The starting design is a nanobody that sits against a thiosulfate sulfurtransferase from Robiginitomaculum sp., using all three CDRs and part of its framework.

Target sequence: MLCLQFRHDMKSRHVNVYEAQELLKTTPDMVVLDLRTADEFEMFYIVDAVNLDCESEFFERRINQLDRDVPYLIHCHSGGRSIKVLELFKEHGFKNITHMDGGLREWMHTELPLISNWSI

Starting nanobody: QVQLQESGGGLVQAGGSLRLSCAASGRTSSIELMGWFRQAPGKEREFVAAIIWGTGSTNYADSVKGRFTISRDNAKNTVYLQMNSLKPEDTAVYYCAAAAEGSDYYLEVYWGQGTQVTVSS

Folding the sequences together gives this model.
Amino acid sequence: MLCLQFRHDMKSRHVNVYEAQELLKTTPDMVVLDLRTADEFEMFYIVDAVNLDCESEFFERRINQLDRDVPYLIHCHSGGRSIKVLELFKEHGFKNITHMDGGLREWMHTELPLISNWSI
Amino acid sequence: QVQLQESGGGLVQAGGSLRLSCAASGRTSSIELMGWFRQAPGKEREFVAAIIWGTGSTNYADSVKGRFTISRDNAKNTVYLQMNSLKPEDTAVYYCAAAAEGSDYYLEVYWGQGTQVTVSS
Repeated sequence: MLCLQFRHDMKSRHVNVYEAQELLKTTPDMVVLDLRTADEFEMFYIVDAVNLDCESEFFERRINQLDRDVPYLIHCHSGGRSIKVLELFKEHGFKNITHMDGGLREWMHTELPLISNWSI
Repeated sequence: QVQLQESGGGLVQAGGSLRLSCAASGRTSSIELMGWFRQAPGKEREFVAAIIWGTGSTNYADSVKGRFTISRDNAKNTVYLQMNSLKPEDTAVYYCAAAAEGSDYYLEVYWGQGTQVTVSS
């Protein structure tokens, strides 16, 4: 059977919430980037996630400070914001970006680990 | 739009109990998280308790843990705050809050108008 792998190397990786959980278990260096606002993040977030508001005027500068060789899992609440900035990550030379489709909205309907700290 | 209406506040002696209710109406299917905050005179509004709507998972402020219990009734779109072993320092206006998804994939916070709880010594 002829292989078509050379046509697929340009696609961003997309996972659902359960695939994301498995990926986090098997990729200990993977960093979760939560692209929601700080106010949203403080309500609840995935354990060990780093908050980088993708609509902040400082967003591009902040991703520019990130290690390009680290694998990242990016998400927002439902996927709308995070999908819009996938191309920006690629333009900045990020080699291993995975998008969690469904965002925290889907994650919240599971038994998967979540920090809730609605304290502000 | 989500509208929240609190009820159940009042005057109670220290050591007593009260149960607050917060009924949600409007676009209630967009609610992901509900909770209670409180504000005493001259103080900032502070978190009390929250419940994740889908899982029922809860979180509490340290000052109320073991004394207060948040719960929900999905059929009525209502959350409750059972407050036991009340202390004078629990005196505050209690606000219901809901985090609900808006039209642009953001969670937005909606607030009730508050209900007064007064704990006399």

Numbering runs sequentially along each chain, without an antibody scheme. The structures are predicted, and every effect on binding is computed from the modelled interface rather than measured.

Target Trp118 lies among nanobody Leu33, Phe37, Phe47, Ala97, Ala99 and Val109. CDR3 also covers target Glu40, Met43 and Phe44 and makes polar contacts with Glu55, Arg81 and Arg105. CDR1 and CDR2 meet the target helix carrying Met108 and His109.

## Variant 1: Tyr107

Mutating leucine 107 to tyrosine in CDR3 is predicted to be deleterious. The leucine rests against target Glu40, Met43, Phe44 and His77, with its backbone hydrogen-bonded to Glu40. With tyrosine, the nanobody cannot be placed reliably, so the ring may be too large for this enclosed site.

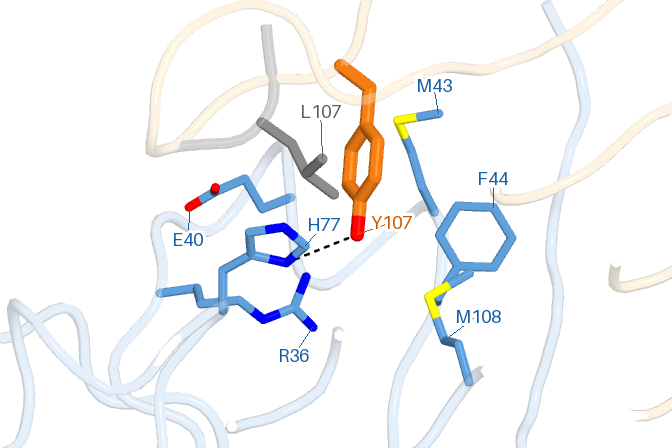
Leucine 107 (gray) to tyrosine (orange), with target residues in blue, including Glu40, Met43, Phe44 and His77. Throughout, dashed lines are the polar contacts of just the one model drawn; some don't hold up in repeat predictions, and the text doesn't count them.

## Variant 2: Phe107

Changing leucine 107 to phenylalanine lowers computed binding. Again, the leucine's packing gives way to an uncertain binding mode. Phenylalanine lacks the hydroxyl, which points to the bulk or flat shape of the ring as the shared problem. Leu107 stays.

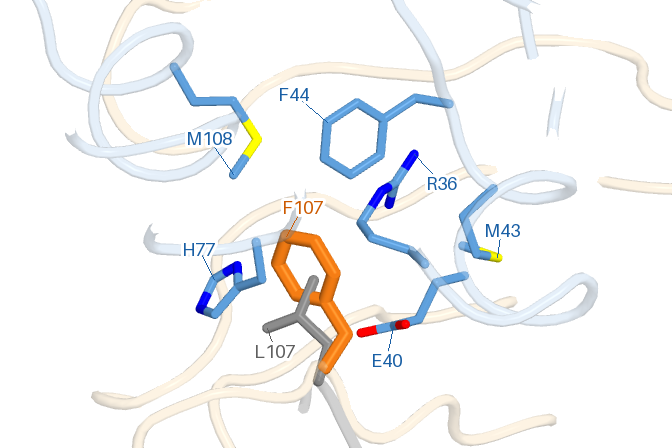
Leucine 107 to phenylalanine, among target Glu40, Met43, Phe44 and His77.

## Variant 3: Leu97

At the base of CDR3, alanine 97 to leucine is predicted to be deleterious and is dropped. The alanine methyl touches target Trp118. The variant yields no trustworthy complex, so crowding of the indole is only a plausible explanation.

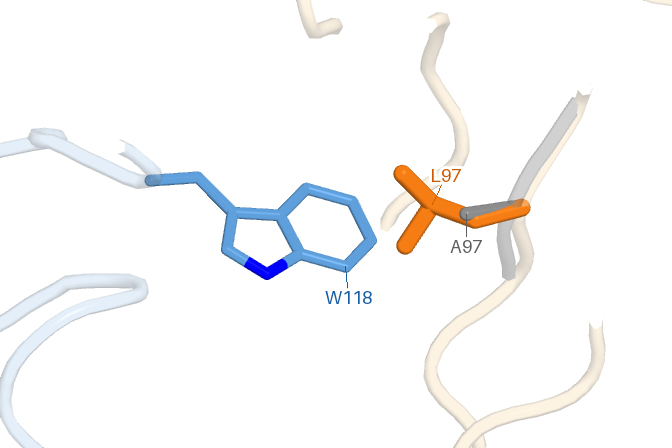
Alanine 97 to leucine beside target Trp118, with the variant laid onto the earlier design's pose.

## Variant 4: Lys106

With tyrosine 106 to lysine in CDR3, computed binding goes up, and this variant becomes the parent sequence. The tyrosine lies against target Thr37 and Arg81 and hydrogen-bonds to Glu55. Lysine keeps the Arg81 contact and forms a salt bridge with Glu55, which apparently outweighs having two positive charges close together. Elsewhere, nanobody Ala50 reaches target Trp118, and nanobody Glu101 gains a hydrogen bond to target His77.

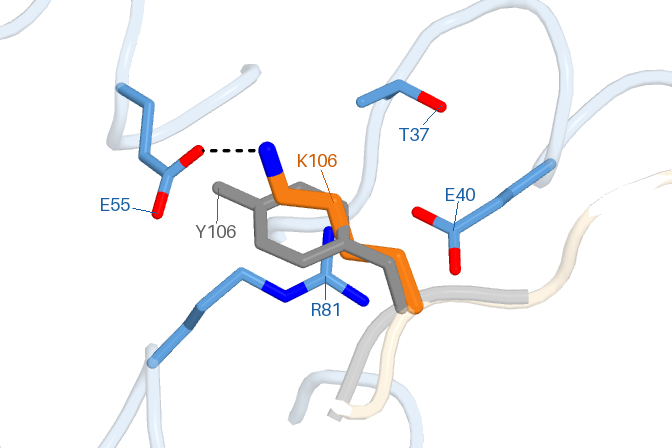
Tyrosine 106 to lysine, with target Thr37, Glu40, Glu55 and Arg81.

## Variant 5: Gly98

Alanine 98 to glycine in CDR3 is predicted to be neutral, leaving the parent sequence unchanged. Either residue only grazes target Trp118. Nanobody Ala50 and Val109 lose their contacts with that tryptophan at no evident cost.

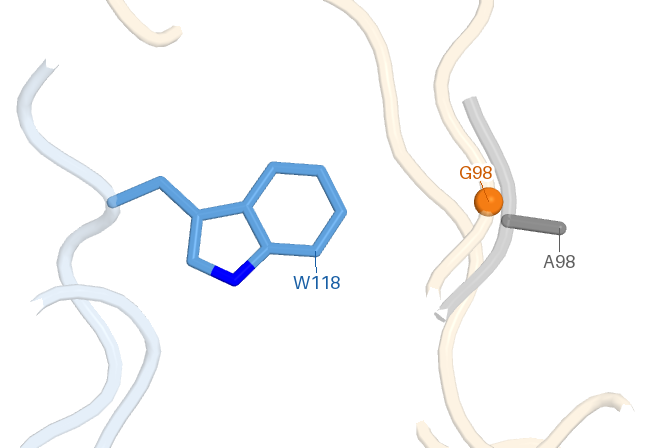
Alanine 98 to glycine, near target Trp118.

## Variant 6: Thr97

Computed binding goes down on mutating alanine 97 to threonine. Threonine still touches target Trp118, but nanobody Phe37 loses target Ile120, Ala50 loses Trp118, and Asn59 loses its hydrogen bond to the target Ser116 backbone. Together with the leucine result, this suggests that larger side chains here unseat the target's C-terminal segment. Alanine stays.

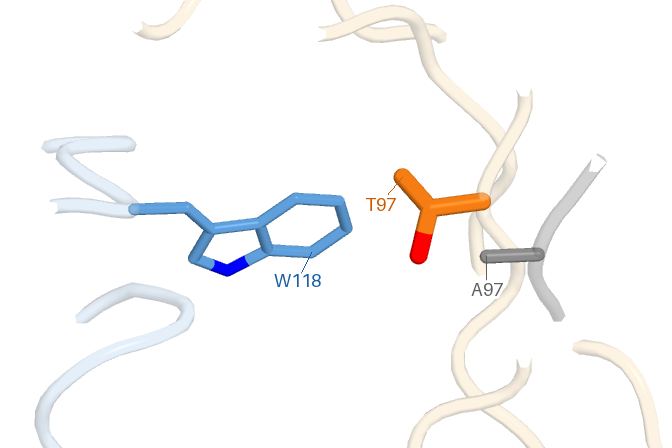
Alanine 97 to threonine, against target Trp118.

## Variant 7: Ala33

In CDR1, leucine 33 to alanine is predicted to be beneficial and is carried forward. Leucine contacts target Phe44 and Trp118, whereas alanine reaches only Phe44. Nanobody Leu107 loses its own Phe44 contact, but in CDR2, Ile52 gains target Phe44 and Leu114, and Thr55 gains target Thr110. Removing bulk probably lets the neighbouring loop settle closer.

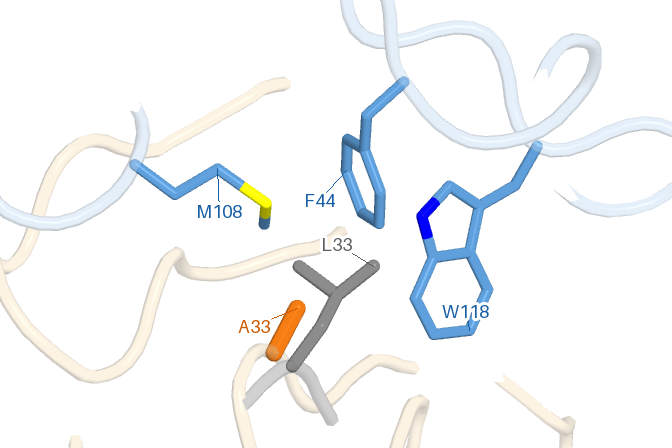
Leucine 33 to alanine, with target Phe44, Met108 and Trp118.

## Variant 8: Ile57

Serine 57 to isoleucine in CDR2 leaves computed binding about level and is not kept. Serine only brushes target Glu111, while isoleucine leans on it. A hydrocarbon side chain presumably gains little from a charged partner.

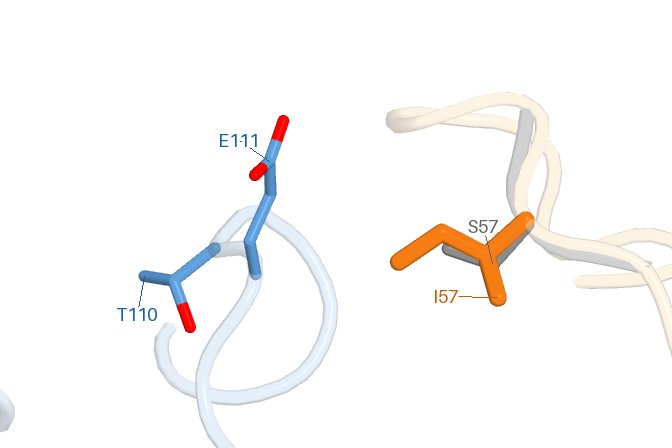
Serine 57 to isoleucine, near target Thr110 and Glu111.

## Variant 9: Asp33

Mutating alanine 33 to aspartate is predicted to be strongly deleterious. Alanine sits against target Phe44, and with aspartate no dependable arrangement of the complex emerges. A carboxylate in this aromatic neighbourhood would likely shed water without finding a compensating partner. The parent sequence keeps Ala33.

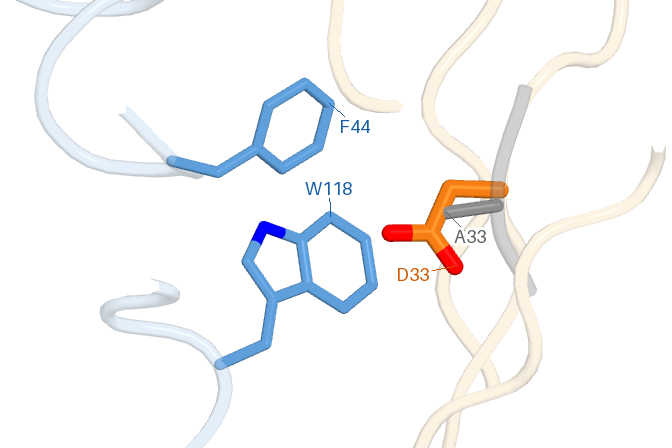
Alanine 33 to aspartate, with target Phe44 and Trp118.

## Variant 10: Asp32

Shortening glutamate 32 to aspartate in CDR1 raises computed binding, giving a new parent sequence. Glutamate merely skims target His77, Arg105 and Met108. Aspartate hydrogen-bonds to His77, forms a salt bridge with Arg105, and fits against both Arg105 and Met108. The shorter chain seems to put the same charge where it can be used.

Nanobody Glu101 gives up its bonds to His77 and Arg105 and hydrogen-bonds to target Ser78 instead. The nanobody's Ser29 backbone also engages Arg105, and its Phe37 reaches target Ser119.

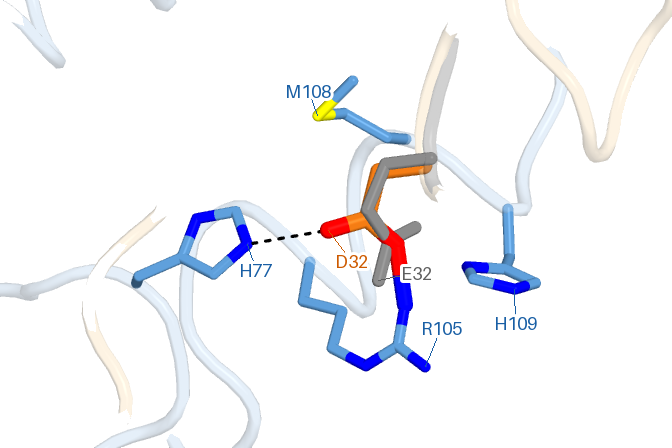
Glutamate 32 to aspartate, among target His77, Arg105, Met108 and His109.

## Variant 11: Ser100

Alanine 100 to serine in CDR3 is predicted to be neutral and is left behind. Neither residue contacts the target consistently, so the added hydroxyl has no obvious partner there.

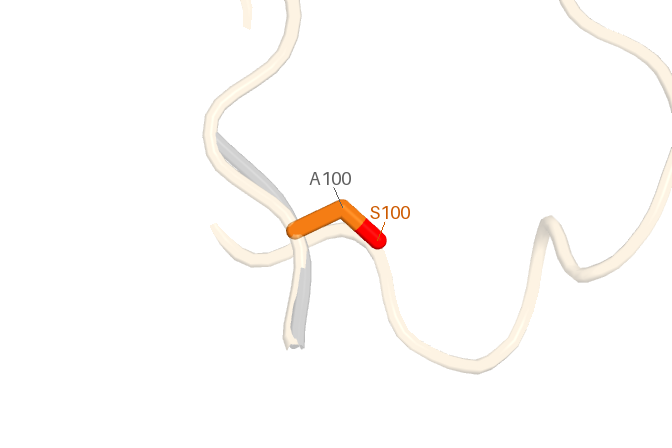
Alanine 100 to serine, with no target residue close enough to draw.

## Variant 12: Pro52 and Asn102

This variant combines isoleucine 52 to proline in CDR2 with glycine 102 to asparagine in CDR3, and computed binding goes up. Both mutations enter the parent sequence. Isoleucine touches target Phe44, Met108 and Leu114, while proline retains only Leu114. Position 102 makes no lasting contact before or after.

CDR1 gains three hydrogen bonds: from the Ser30 backbone to target Arg105, and from the Ile31 backbone and Asp32 to target His109. Nanobody Thr55 and Leu107 lose contacts with target Thr110 and Phe44, respectively, the latter being one that comes and goes. Proline may shape CDR2 so that CDR1 seats better, but neither mutation is tested alone, so the credit cannot be assigned.

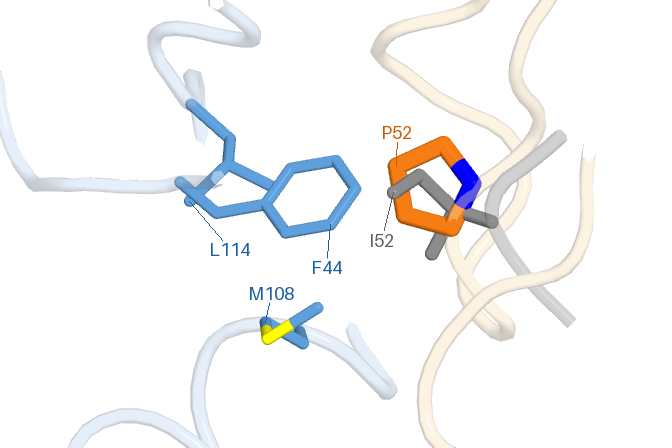
Isoleucine 52 to proline, with target Phe44, Met108 and Leu114.

## Variant 13: Asn105

Tyrosine 105 to asparagine in CDR3 makes little difference to computed binding, so tyrosine stays. Both hydrogen-bond to target Arg81 through the backbone. A main-chain bond between nanobody Trp53 and target Met108 disappears without a clear penalty.

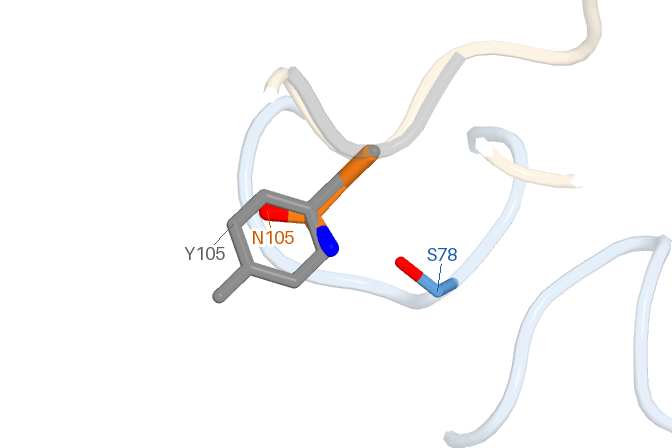
Tyrosine 105 to asparagine, near target Ser78.

## Variant 14: Lys105

Changing tyrosine 105 to lysine is predicted to be neutral and is not adopted. The backbone bond to target Arg81 persists. Aromatic, amide and basic residues all fare alike, suggesting that the main chain does the work here.

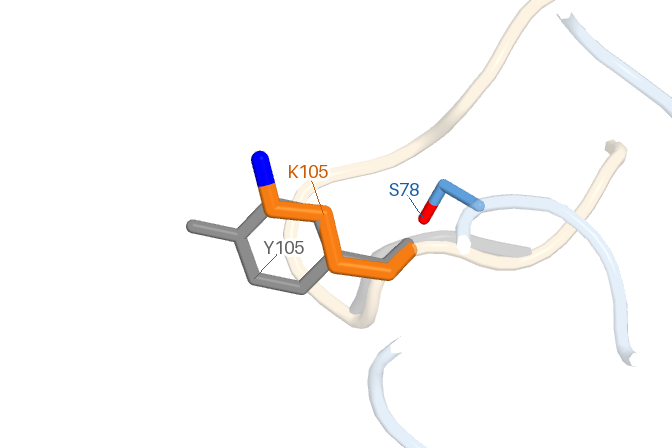
Tyrosine 105 to lysine, near target Ser78.

## Variant 15: Gly52

With proline 52 to glycine, computed binding goes down. Glycine loses proline's contact with target Leu114. Nanobody Trp53 loses its main-chain bond to target Met108 and its packing against His109, and the Ile31 backbone also releases that histidine. Nanobody Thr55 and Leu107 regain target Thr110 and Phe44, but this does not compensate. Proline is retained, and its rigidity, its packing or both probably support the surrounding contacts.

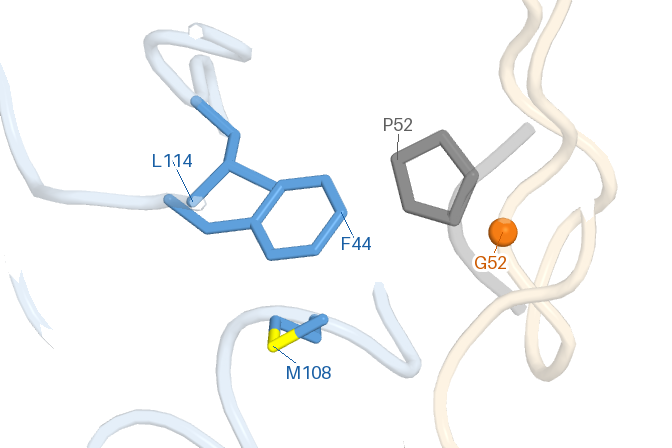
Proline 52 to glycine, with target Phe44, Met108 and Leu114.

## Variant 16: Thr32

Mutating aspartate 32 to threonine sends computed binding sharply down, and aspartate stays. Threonine touches only target Met108, losing the Arg105 salt bridge and the hydrogen bonds to His77 and His109. The backbone bonds from nanobody Ser30 and Ile31 go too, as does the Phe37 contact with target Ser119. Nanobody Glu101 returns to His77 and Arg105, but apparently cannot replace a carboxylate that anchors CDR1.

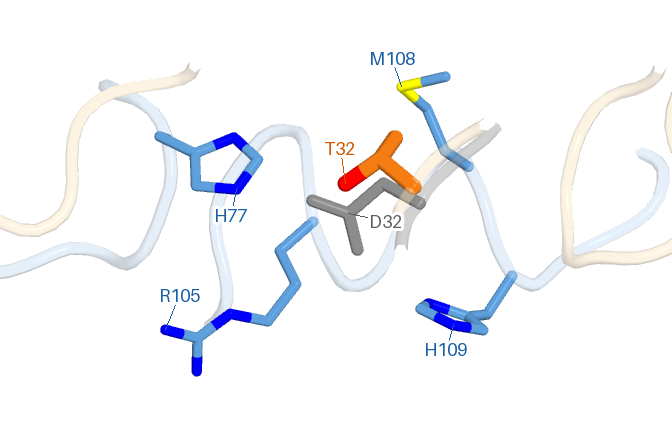
Aspartate 32 to threonine, among target His77, Arg105, Met108 and His109.

## The resulting design

The best design is variant 12, which is predicted to bind far better than the start and has a confidently modelled interface. It carries glutamate 32 to aspartate, leucine 33 to alanine, isoleucine 52 to proline, glycine 102 to asparagine and tyrosine 106 to lysine.

Final nanobody: QVQLQESGGGLVQAGGSLRLSCAASGRTSSIDAMGWFRQAPGKEREFVAAIPWGTGSTNYADSVKGRFTISRDNAKNTVYLQMNSLKPEDTAVYYCAAAAENSDYKLEVYWGQGTQVTVSS

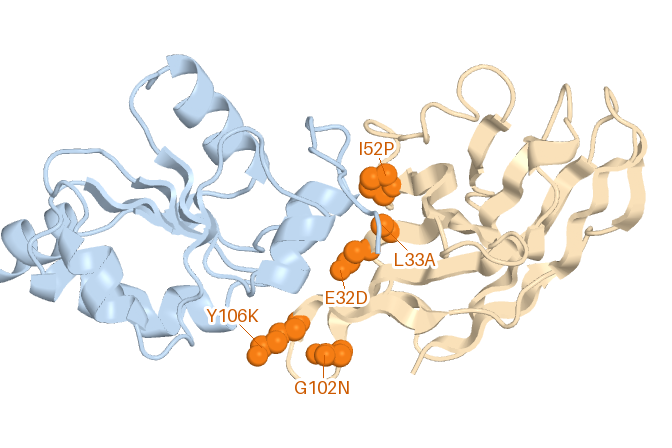
The final complex, with the target pale blue, the nanobody pale orange and the mutated side chains as orange spheres.

## What this target wants

The predictions favor two well-placed charges on the nanobody: Asp32 among target His77, Arg105 and His109, and Lys106 opposite target Glu55. The hydrophobic sites favor modest side chains: alanine at 33 against target Phe44, alanine at 97 alongside the framework phenylalanines around target Trp118, and leucine at 107 against target Glu40, Met43 and His77. Proline is preferred to glycine at 52, next to where CDR2 bonds with the target Met108 backbone.

Nanobody positions 57, 98, 100 and 105 tolerate the mutations tried, with no predicted gain. The changes to avoid are aromatic rings at 107, extra bulk at 97, glycine at 52 and, above all, placing a carboxylate at 33 or removing the one at 32.